# Design review: a nanobody against a Collinsella PqqD family protein

The target was a PqqD family protein from Collinsella.

Target sequence: MELFDDRVVLFESDEGGEYLLVTCEPSGMGGLVVRQTSEGPLTQWCYEESTHVVETFVAHEGLVALEHFYGVRTSNQVARMLSISFADYDCAQRVRSLLRELDAKFDVIEKPIDRTGNDGICGAA

Starting nanobody, numbered sequentially rather than by an antibody scheme: QLQLVESGGGLVQAGGSMRLSCAASRNIIDFASGWHRQAPGKQRELVAKINSYGTTYADSVKGRFTISRDNTKNTVYLQMNSLKVEDTAVYYCAAGSIDVLKMYWGQGTQVTVSS

Co-folded model of the target and the binder:
């Protein structure tokens, strides 16, 4: 098992009785996973779920594009730049927007369902 | 920011029909959206909700009300048929998204059903 850097918190909030956590970590295939987890009344109202998870899978080529964009050399450095740039409620959406501007592909997977999305390509893999 | 503007409310006779519209200031296809109502002296209650997975209705309106959405117009509709006096309330449009962790509300439109 390879050592990898600790997961980086991009944004966290529990304001208004709703918990939101956005993290970034290596995907194990040379890319990144940005994971948004929410819990609370808004989550229940929106999704009929007590906890909702949205994962953005960034392939290796996308990580390289982010490294070049930020002028950094590691996935941990990219994650830290993302936290500085996008620490807000729309963090995961802003990361996806940056990826689209860089013409980098990503997949969005939502627990518990698989959904073809409006923010990009939603893979079945 | 998302702004929601309701229209279509007013006075209607019992047994009649009315259609409410909620215009959103931007695309809301990824939002859950819906209608709540509040009668005098009562708590605000869900009437109908629509998201990408389907629709939900309060038991008191099932079979009489239909929620729909036109994504090309950024508009959510509530078709209300077979109206009863107890449907009298201020109707509020709502939309929410986890990506912004917020629920937005319209100003409300009065629906009054007279017998």
């Amino acid at each position: 098992m390879e050592l990898f850097d600790d997961r980086v918190v991009l944004f966290e909030s529990d304001e208004g009785g709703e918990y939101l956590l956005v993290t970034c970590e290596p995907s194990g295939m040379g890319g990144l996973v940005v994971r948004q987890t929410s819990e609370g009344p808004l989550t229940q109202w929106c999704y009929e779920e007590s906890t909702h998870v949205v994962e953005t899978f960034v392939a290796h080529e996308g990580l390289v594009a982010l490294e070049h964009f930020y002028g950094v050399r590691t996935s941990n450095q990219v994650a830290r730049m993302l936290s500085i740039s996008f620490a807000d409620y729309d963090c995961a959406q802003r990361v996806r927007s940056l990826l689209r501007e860089l013409d980098a592909k990503f997949d969005v997977i939502e627990k518990p369902i698989d959904r073809t999305g409006n923010d990009g390509i939603c893979g079945a893999a | 920011q998302l702004q929601l503007v309701e229209s279509g409310g007013g006075l209607v006779q019992a047994g009649g029909s009315m259609r409410l519209s909620c215009a959103a200031s931007r695309n809301i296809i990824d939002f859950a959206s819906g209608w709540h109502r509040q009668a005098p002296g009562k708590q605000r209650e869900l009437v109908a909700k629509i998201n990408s997975y389907g629709t939900t209705y309060a038991d008191s309106v099932k079979g009489r009300f239909t929620i729909s959405r036109d994504n090309t117009k950024n508009t959510v509709y509530l078709q209300m048929n077979s109206l009863k006096v107890e449907d009298t309330a201020v109707y509020y449009c709502a939309a929410g998204s986890i990506d912004v962790l917020k629920m937005y509300w319209g100003q409300g439109t009065q629906v009054t059903v007279s017998s």

All structures and outcomes here were computed predictions, and no binding was measured.

## 1. Asp30Asn, Ser97Tyr and Leu101Arg

In the binder's CDR3, Leu101 lay against target Glu18, Leu20, Leu42 and Tyr89, while Ser97 grazed target Leu42 and Cys46. Asp30 in CDR1 had no steady partner. For this candidate, binding was expected to be weaker than for the parent sequence, the best design so far. It could not be placed confidently on the target. A charge in a partly hydrophobic patch may have hurt, but the swaps were not tested separately.

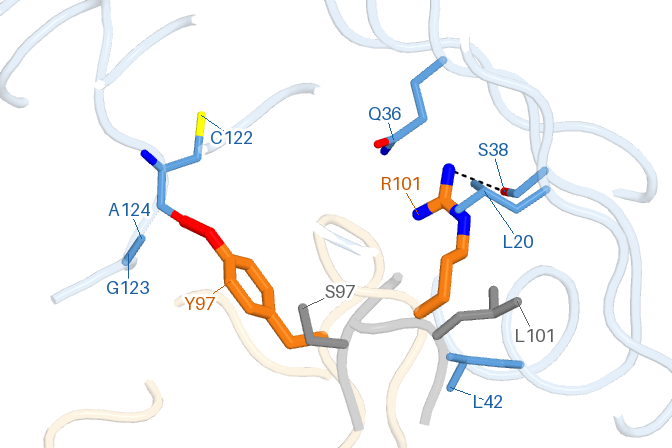
Leu101Arg and Ser97Tyr near target Leu20, Gln36, Ser38 and Leu42, with old side chains gray, new ones orange and target residues blue. Throughout, dashed lines are the polar contacts of just the one model drawn; a bond that most other predictions lack is treated as absent in the text.

## 2. Ala32Met

Ala32 in CDR1 rested on Trp45 and Cys46 of a target helix. With methionine there, the binder was predicted to hold the target more loosely. No reliable binding mode emerged, so the contacts could not explain why the longer side chain fared poorly in this background.

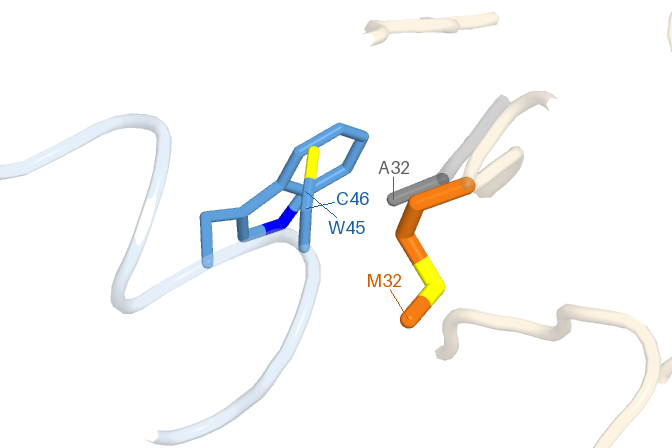
Ala32Met beside target Trp45 and Cys46.

## 3. Val100Leu and Lys102Ile

These CDR3 residues only brushed the target, Val100 at its Tyr89 and Lys102 at its Leu42. In predicted binding, the advantage went to the parent sequence. Both swaps added hydrophobic character, but the candidate's placement was uncertain and the cause of the loss remained unclear.

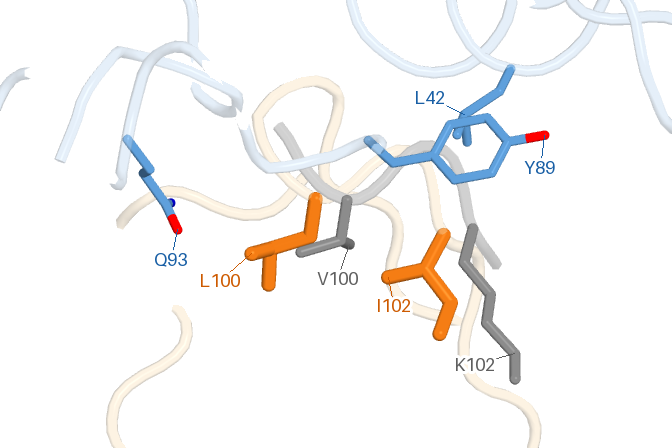
Val100Leu and Lys102Ile with target Leu42, Tyr89 and Gln93.

## 4. Ala32Leu, Lys49Ser and Val100Leu

Lys49 in CDR2 lay along target Trp45, hydrogen-bonded to its backbone and formed a salt bridge with target Glu48. Binder Ala32 touched target Trp45 and Cys46, and binder Val100 skimmed target Tyr89. Weaker binding than the parent's was expected for this candidate, which had no dependable pose. Serine lacks lysine's reach and charge, a plausible cost, though either leucine could have contributed.

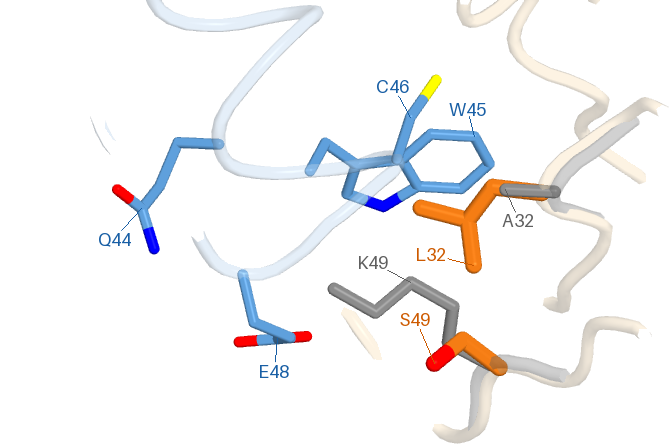
Ala32Leu and Lys49Ser laid onto the parent's pose, near target Gln44, Trp45, Cys46 and Glu48.

## 5. Ser52Arg and Tyr53Phe

In CDR2, Ser52 scarcely reached target Arg115, and Tyr53 leaned on target Tyr47 and Ile113. With both swaps, the binder was predicted to bind more tightly, and it became the parent sequence.

Arg52 formed a salt bridge with target Glu110, and Phe53 settled against target His52 and Glu110. Elsewhere, binder Asp99 lost its salt bridge to target Arg96. The new charge pair probably helped, although this comparison could not separate it from the change of ring.

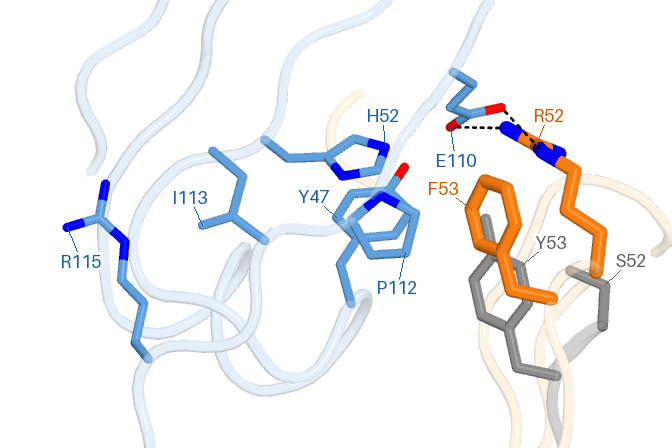
Ser52Arg and Tyr53Phe among target Tyr47, His52, Glu110, Ile113 and Arg115.

## 6. Ala32Met, Thr56Val and Asp99Glu

Binder Ala32 sat on target Trp45 and Cys46, and Thr56 in CDR2 on target Glu48. Asp99 in CDR3 made only glancing contact with target Gln36, Tyr89, Asp90 and Gln93. Modelled binding gave this candidate a large advantage, and all three swaps were carried forward.

Met32 and Val56 kept their predecessors' partners. Glu99 hydrogen-bonded to target Gln36 and pressed against target Asp90 and Gln93, suggesting that its extra methylene supplied useful reach. No swap could be credited alone. Ala32Met had been unfavorable by itself, so either its effect depended on the surrounding sequence or the other swaps outweighed it.

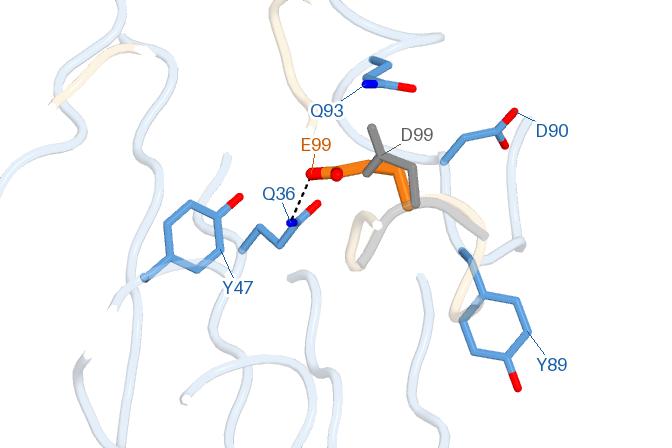
Asp99Glu with target Gln36, Tyr89, Asp90 and Gln93.

## 7. Met32Trp

The binder's new Met32 lay against target Trp45 and Cys46. For the tryptophan candidate, binding was expected to be far weaker than the parent's. Its position on the target was unresolved. A rigid, bulky indole may not have fitted where a flexible methionine could.

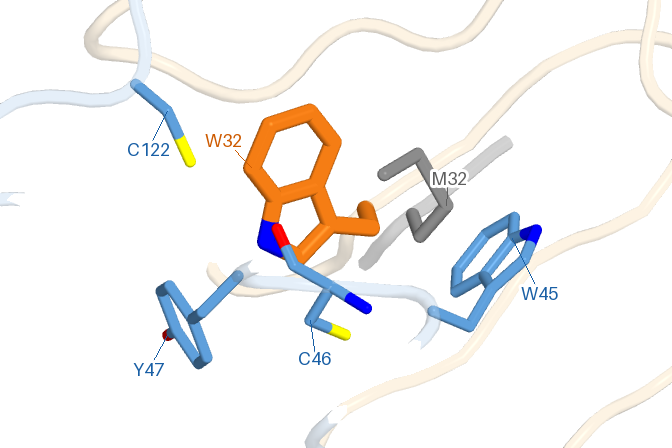
Met32Trp near target Trp45, Cys46 and Tyr47.

## 8. Ser33Gly

Ser33 in CDR1 made only light contact with target Trp45. With glycine there, the binder was predicted to bind far more loosely. Gly33 had no lasting target contact, but losing so faint a touch hardly explained the drop. Glycine's flexibility might have unsettled the backbone supporting the neighboring Met32.

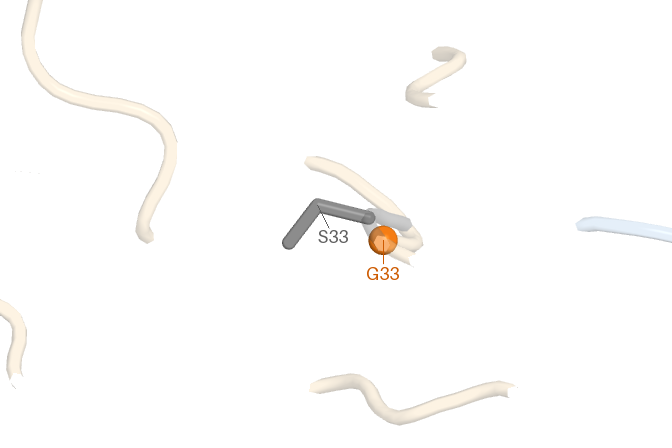
Ser33Gly, with no target residue close enough to be drawn.

## 9. Arg52Gly

Binder Arg52 was paired with target Glu110 in a salt bridge. The computed binding comparison strongly favored the parent sequence. Gly52 made no steady contact with the target. This single swap supported the value of the charge pair, though glycine may also have loosened CDR2.

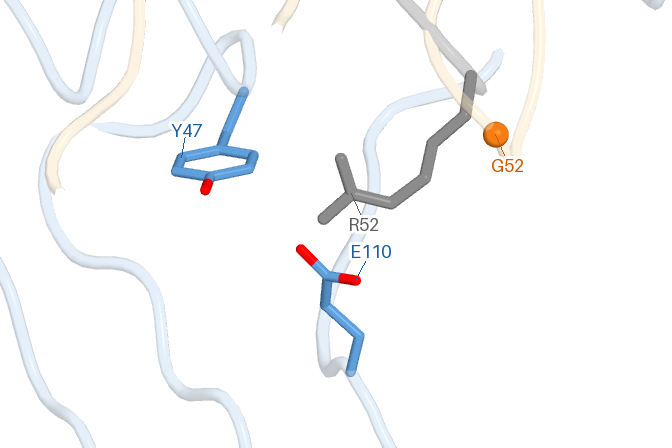
Arg52Gly beside target Tyr47 and Glu110.

## 10. Ser33Leu, Ala94Phe and Ile98Asn

Binder Ser33 grazed target Trp45, and Ala94 in CDR3 sat against the same residue. Ile98, also in CDR3, nestled among target Glu18, Leu20, Ser38, Leu42 and Thr43. Binding was expected to be much weaker than for the parent sequence, and no trustworthy pose was found. Crowding around Trp45 and a polar amide beside the target's leucines were both plausible causes.

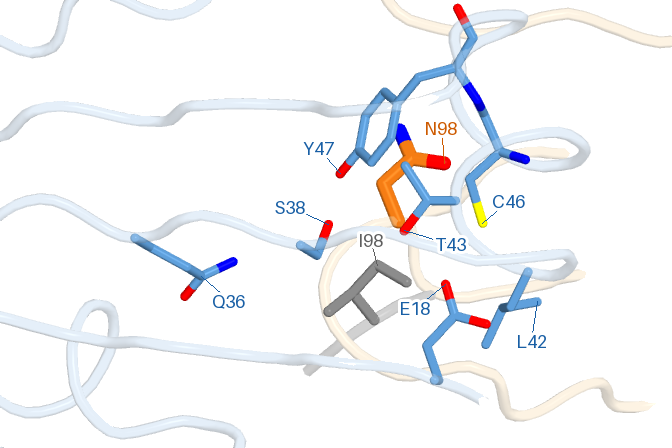
Ile98Asn laid onto the parent's pose, near target Glu18, Ser38, Leu42 and Thr43.

## 11. Asn51Arg

Asn51 in CDR2 hydrogen-bonded to the backbone of target Cys46. This swap was predicted to loosen binding. Arg51 reached target Tyr47 and formed a salt bridge with target Glu110, but the backbone bond disappeared and binder Phe53 lost its contact with Glu110. The new charge pair apparently did not repay those losses, perhaps because binder Arg52 already engaged that glutamate.

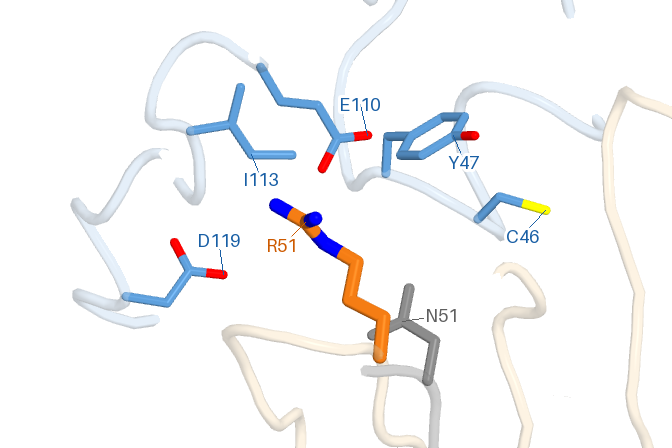
Asn51Arg with target Cys46, Tyr47, Glu110 and Ile113.

## 12. Met103Lys

Met103 in CDR3 lay across target Leu42 and Trp45. The advantage in predicted binding went to the candidate, which became the parent sequence. Lys103 stayed against Trp45, gave up Leu42 and showed no new salt bridge, so the contacts did not explain the gain. Possibly its aliphatic stem covered the ring while its charged tip suited the solvent or the acidic target.

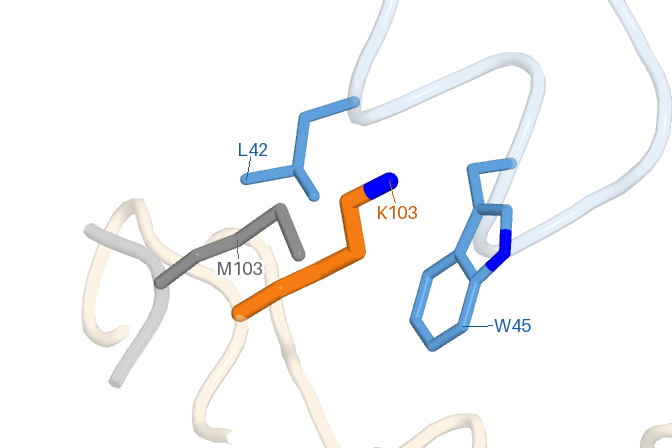
Met103Lys beside target Leu42 and Trp45.

## 13. Asn51Arg, Phe53Arg and Gly54Arg

In CDR2, Asn51 bonded to the backbone of target Cys46, Phe53 rested on target Tyr47, Glu110 and Ile113, and Gly54 just reached target Arg115. Binding was expected to be about on par with that of the parent sequence, which was retained.

Arg51 again met target Tyr47 and paired with Glu110, while binder Arg52 lost its own bridge there. Arg53 found no steady partner, Arg54 brushed target Glu48, and binder Ile98 gained contact with target Tyr47. Gains and losses seemed to cancel.

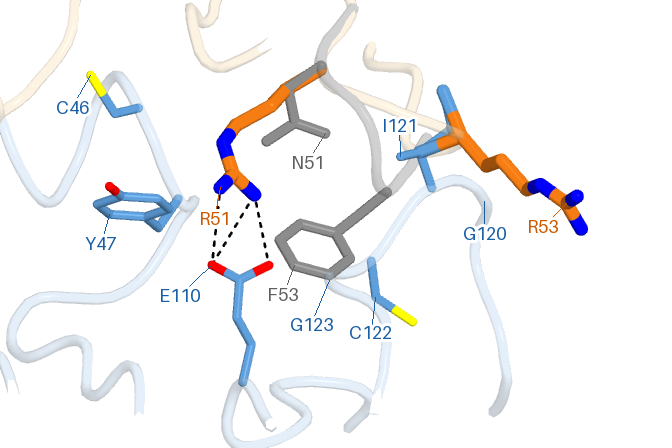
Phe53Arg and Asn51Arg near target Cys46, Tyr47 and Glu110, with the parent laid onto the candidate's pose.

## 14. Ile29Tyr

Ile29 in CDR1 had no consistent contact with the target. With tyrosine, the binder was predicted to bind much like the parent sequence, and the swap was not kept. Tyr29 also stayed clear of the interface, which probably explained the tolerance.

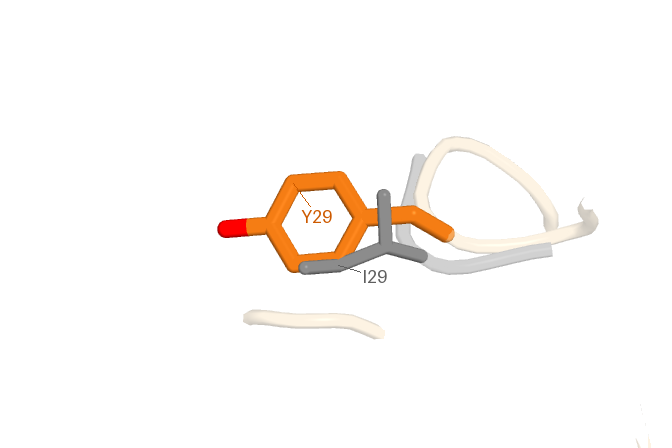
Ile29Tyr, with no target residue near enough to appear.

## 15. Lys49Leu

Binder Lys49 still lay along target Trp45, bonded to its backbone and paired with target Glu48. In modelled binding, the parent sequence held a large advantage. Leu49 preserved the packing against Trp45 but made neither polar interaction. This suggested that hydrophobic contact alone was insufficient here and that lysine's charged amino group mattered.

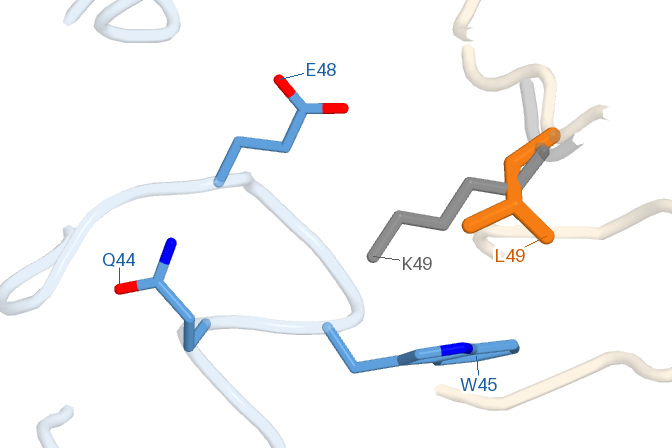
Lys49Leu with target Gln44, Trp45 and Glu48.

## 16. Asp30Gln, Ser97Phe and Glu99Lys

Binder Asp30 by now hydrogen-bonded to target Gln93, while binder Ser97 skimmed target Leu42 and Cys46. Binder Glu99 bonded to target Gln36 and lay against target Asp90 and Gln93. Far weaker binding than the parent's was expected for this candidate, and its placement was unreliable. Lysine near target Asp90 might have seemed complementary, but lost hydrogen bonds or a bulky ring at position 97 could have outweighed any attraction.

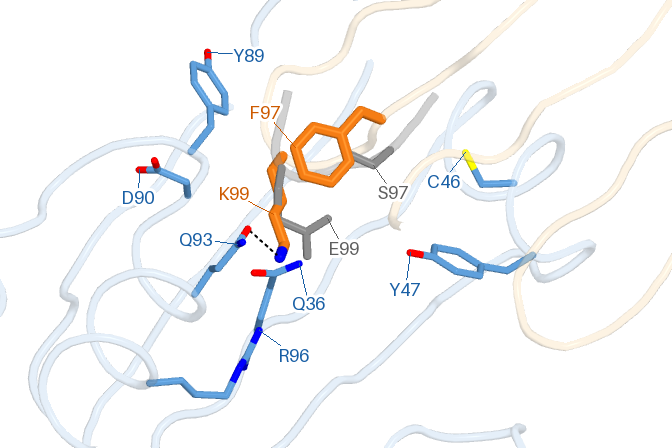
Glu99Lys and Ser97Phe near target Gln36, Cys46, Asp90, Gln93 and Arg96.

## The resulting design

The best design overall was candidate 12, carrying Ala32Met, Ser52Arg, Tyr53Phe, Thr56Val, Asp99Glu and Met103Lys. It was predicted to bind far better than the starting nanobody, with a confidently modelled interface.

Final sequence: QLQLVESGGGLVQAGGSMRLSCAASRNIIDFMSGWHRQAPGKQRELVAKINRFGTVYADSVKGRFTISRDNTKNTVYLQMNSLKVEDTAVYYCAAGSIEVLKKYWGQGTQVTVSS

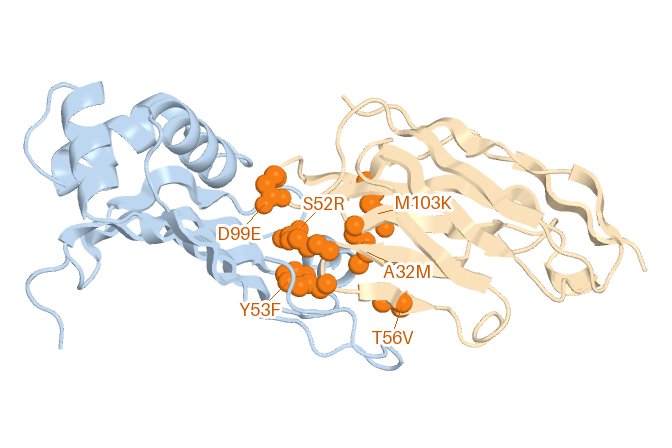
The whole final complex, with the target pale blue, the binder pale orange and side chains that differ from the start as orange spheres.

## What the predictions favored

The predictions favored a binder built around the target helix bearing Trp45. Binder Met32, framework His36, Lys49, Ala94 and Lys103 surrounded that residue. Position 49 called for lysine's combination of packing, backbone hydrogen bonding and pairing with target Glu48. Lysine was also preferred to methionine at 103, whereas Met32 was accepted only alongside other swaps.

Elsewhere in CDR2, the favored arrangement was a short amide at 51 for the target's Cys46 backbone and arginine at 52 for its Glu110, with Phe53 and Val56 packing nearby. In CDR3, it was aliphatic Ile98 and Leu101 on the target surface spanning Glu18, Leu20, Leu42 and Tyr89. Acidic side chains at binder positions 99 and 30 supplied hydrogen bonds to target Gln36 and Gln93, respectively. Positions 30, 98, 99 and 101 were only ever changed in combinations, so their individual needs were less certain.

The clearest single swaps to avoid were tryptophan at 32, glycine at 33 or 52, and leucine at 49. Combinations with an aromatic ring at 94 or 97, or a polar residue at 98 or 101, also fared poorly, and adding arginines around Arg52 brought no predicted gain.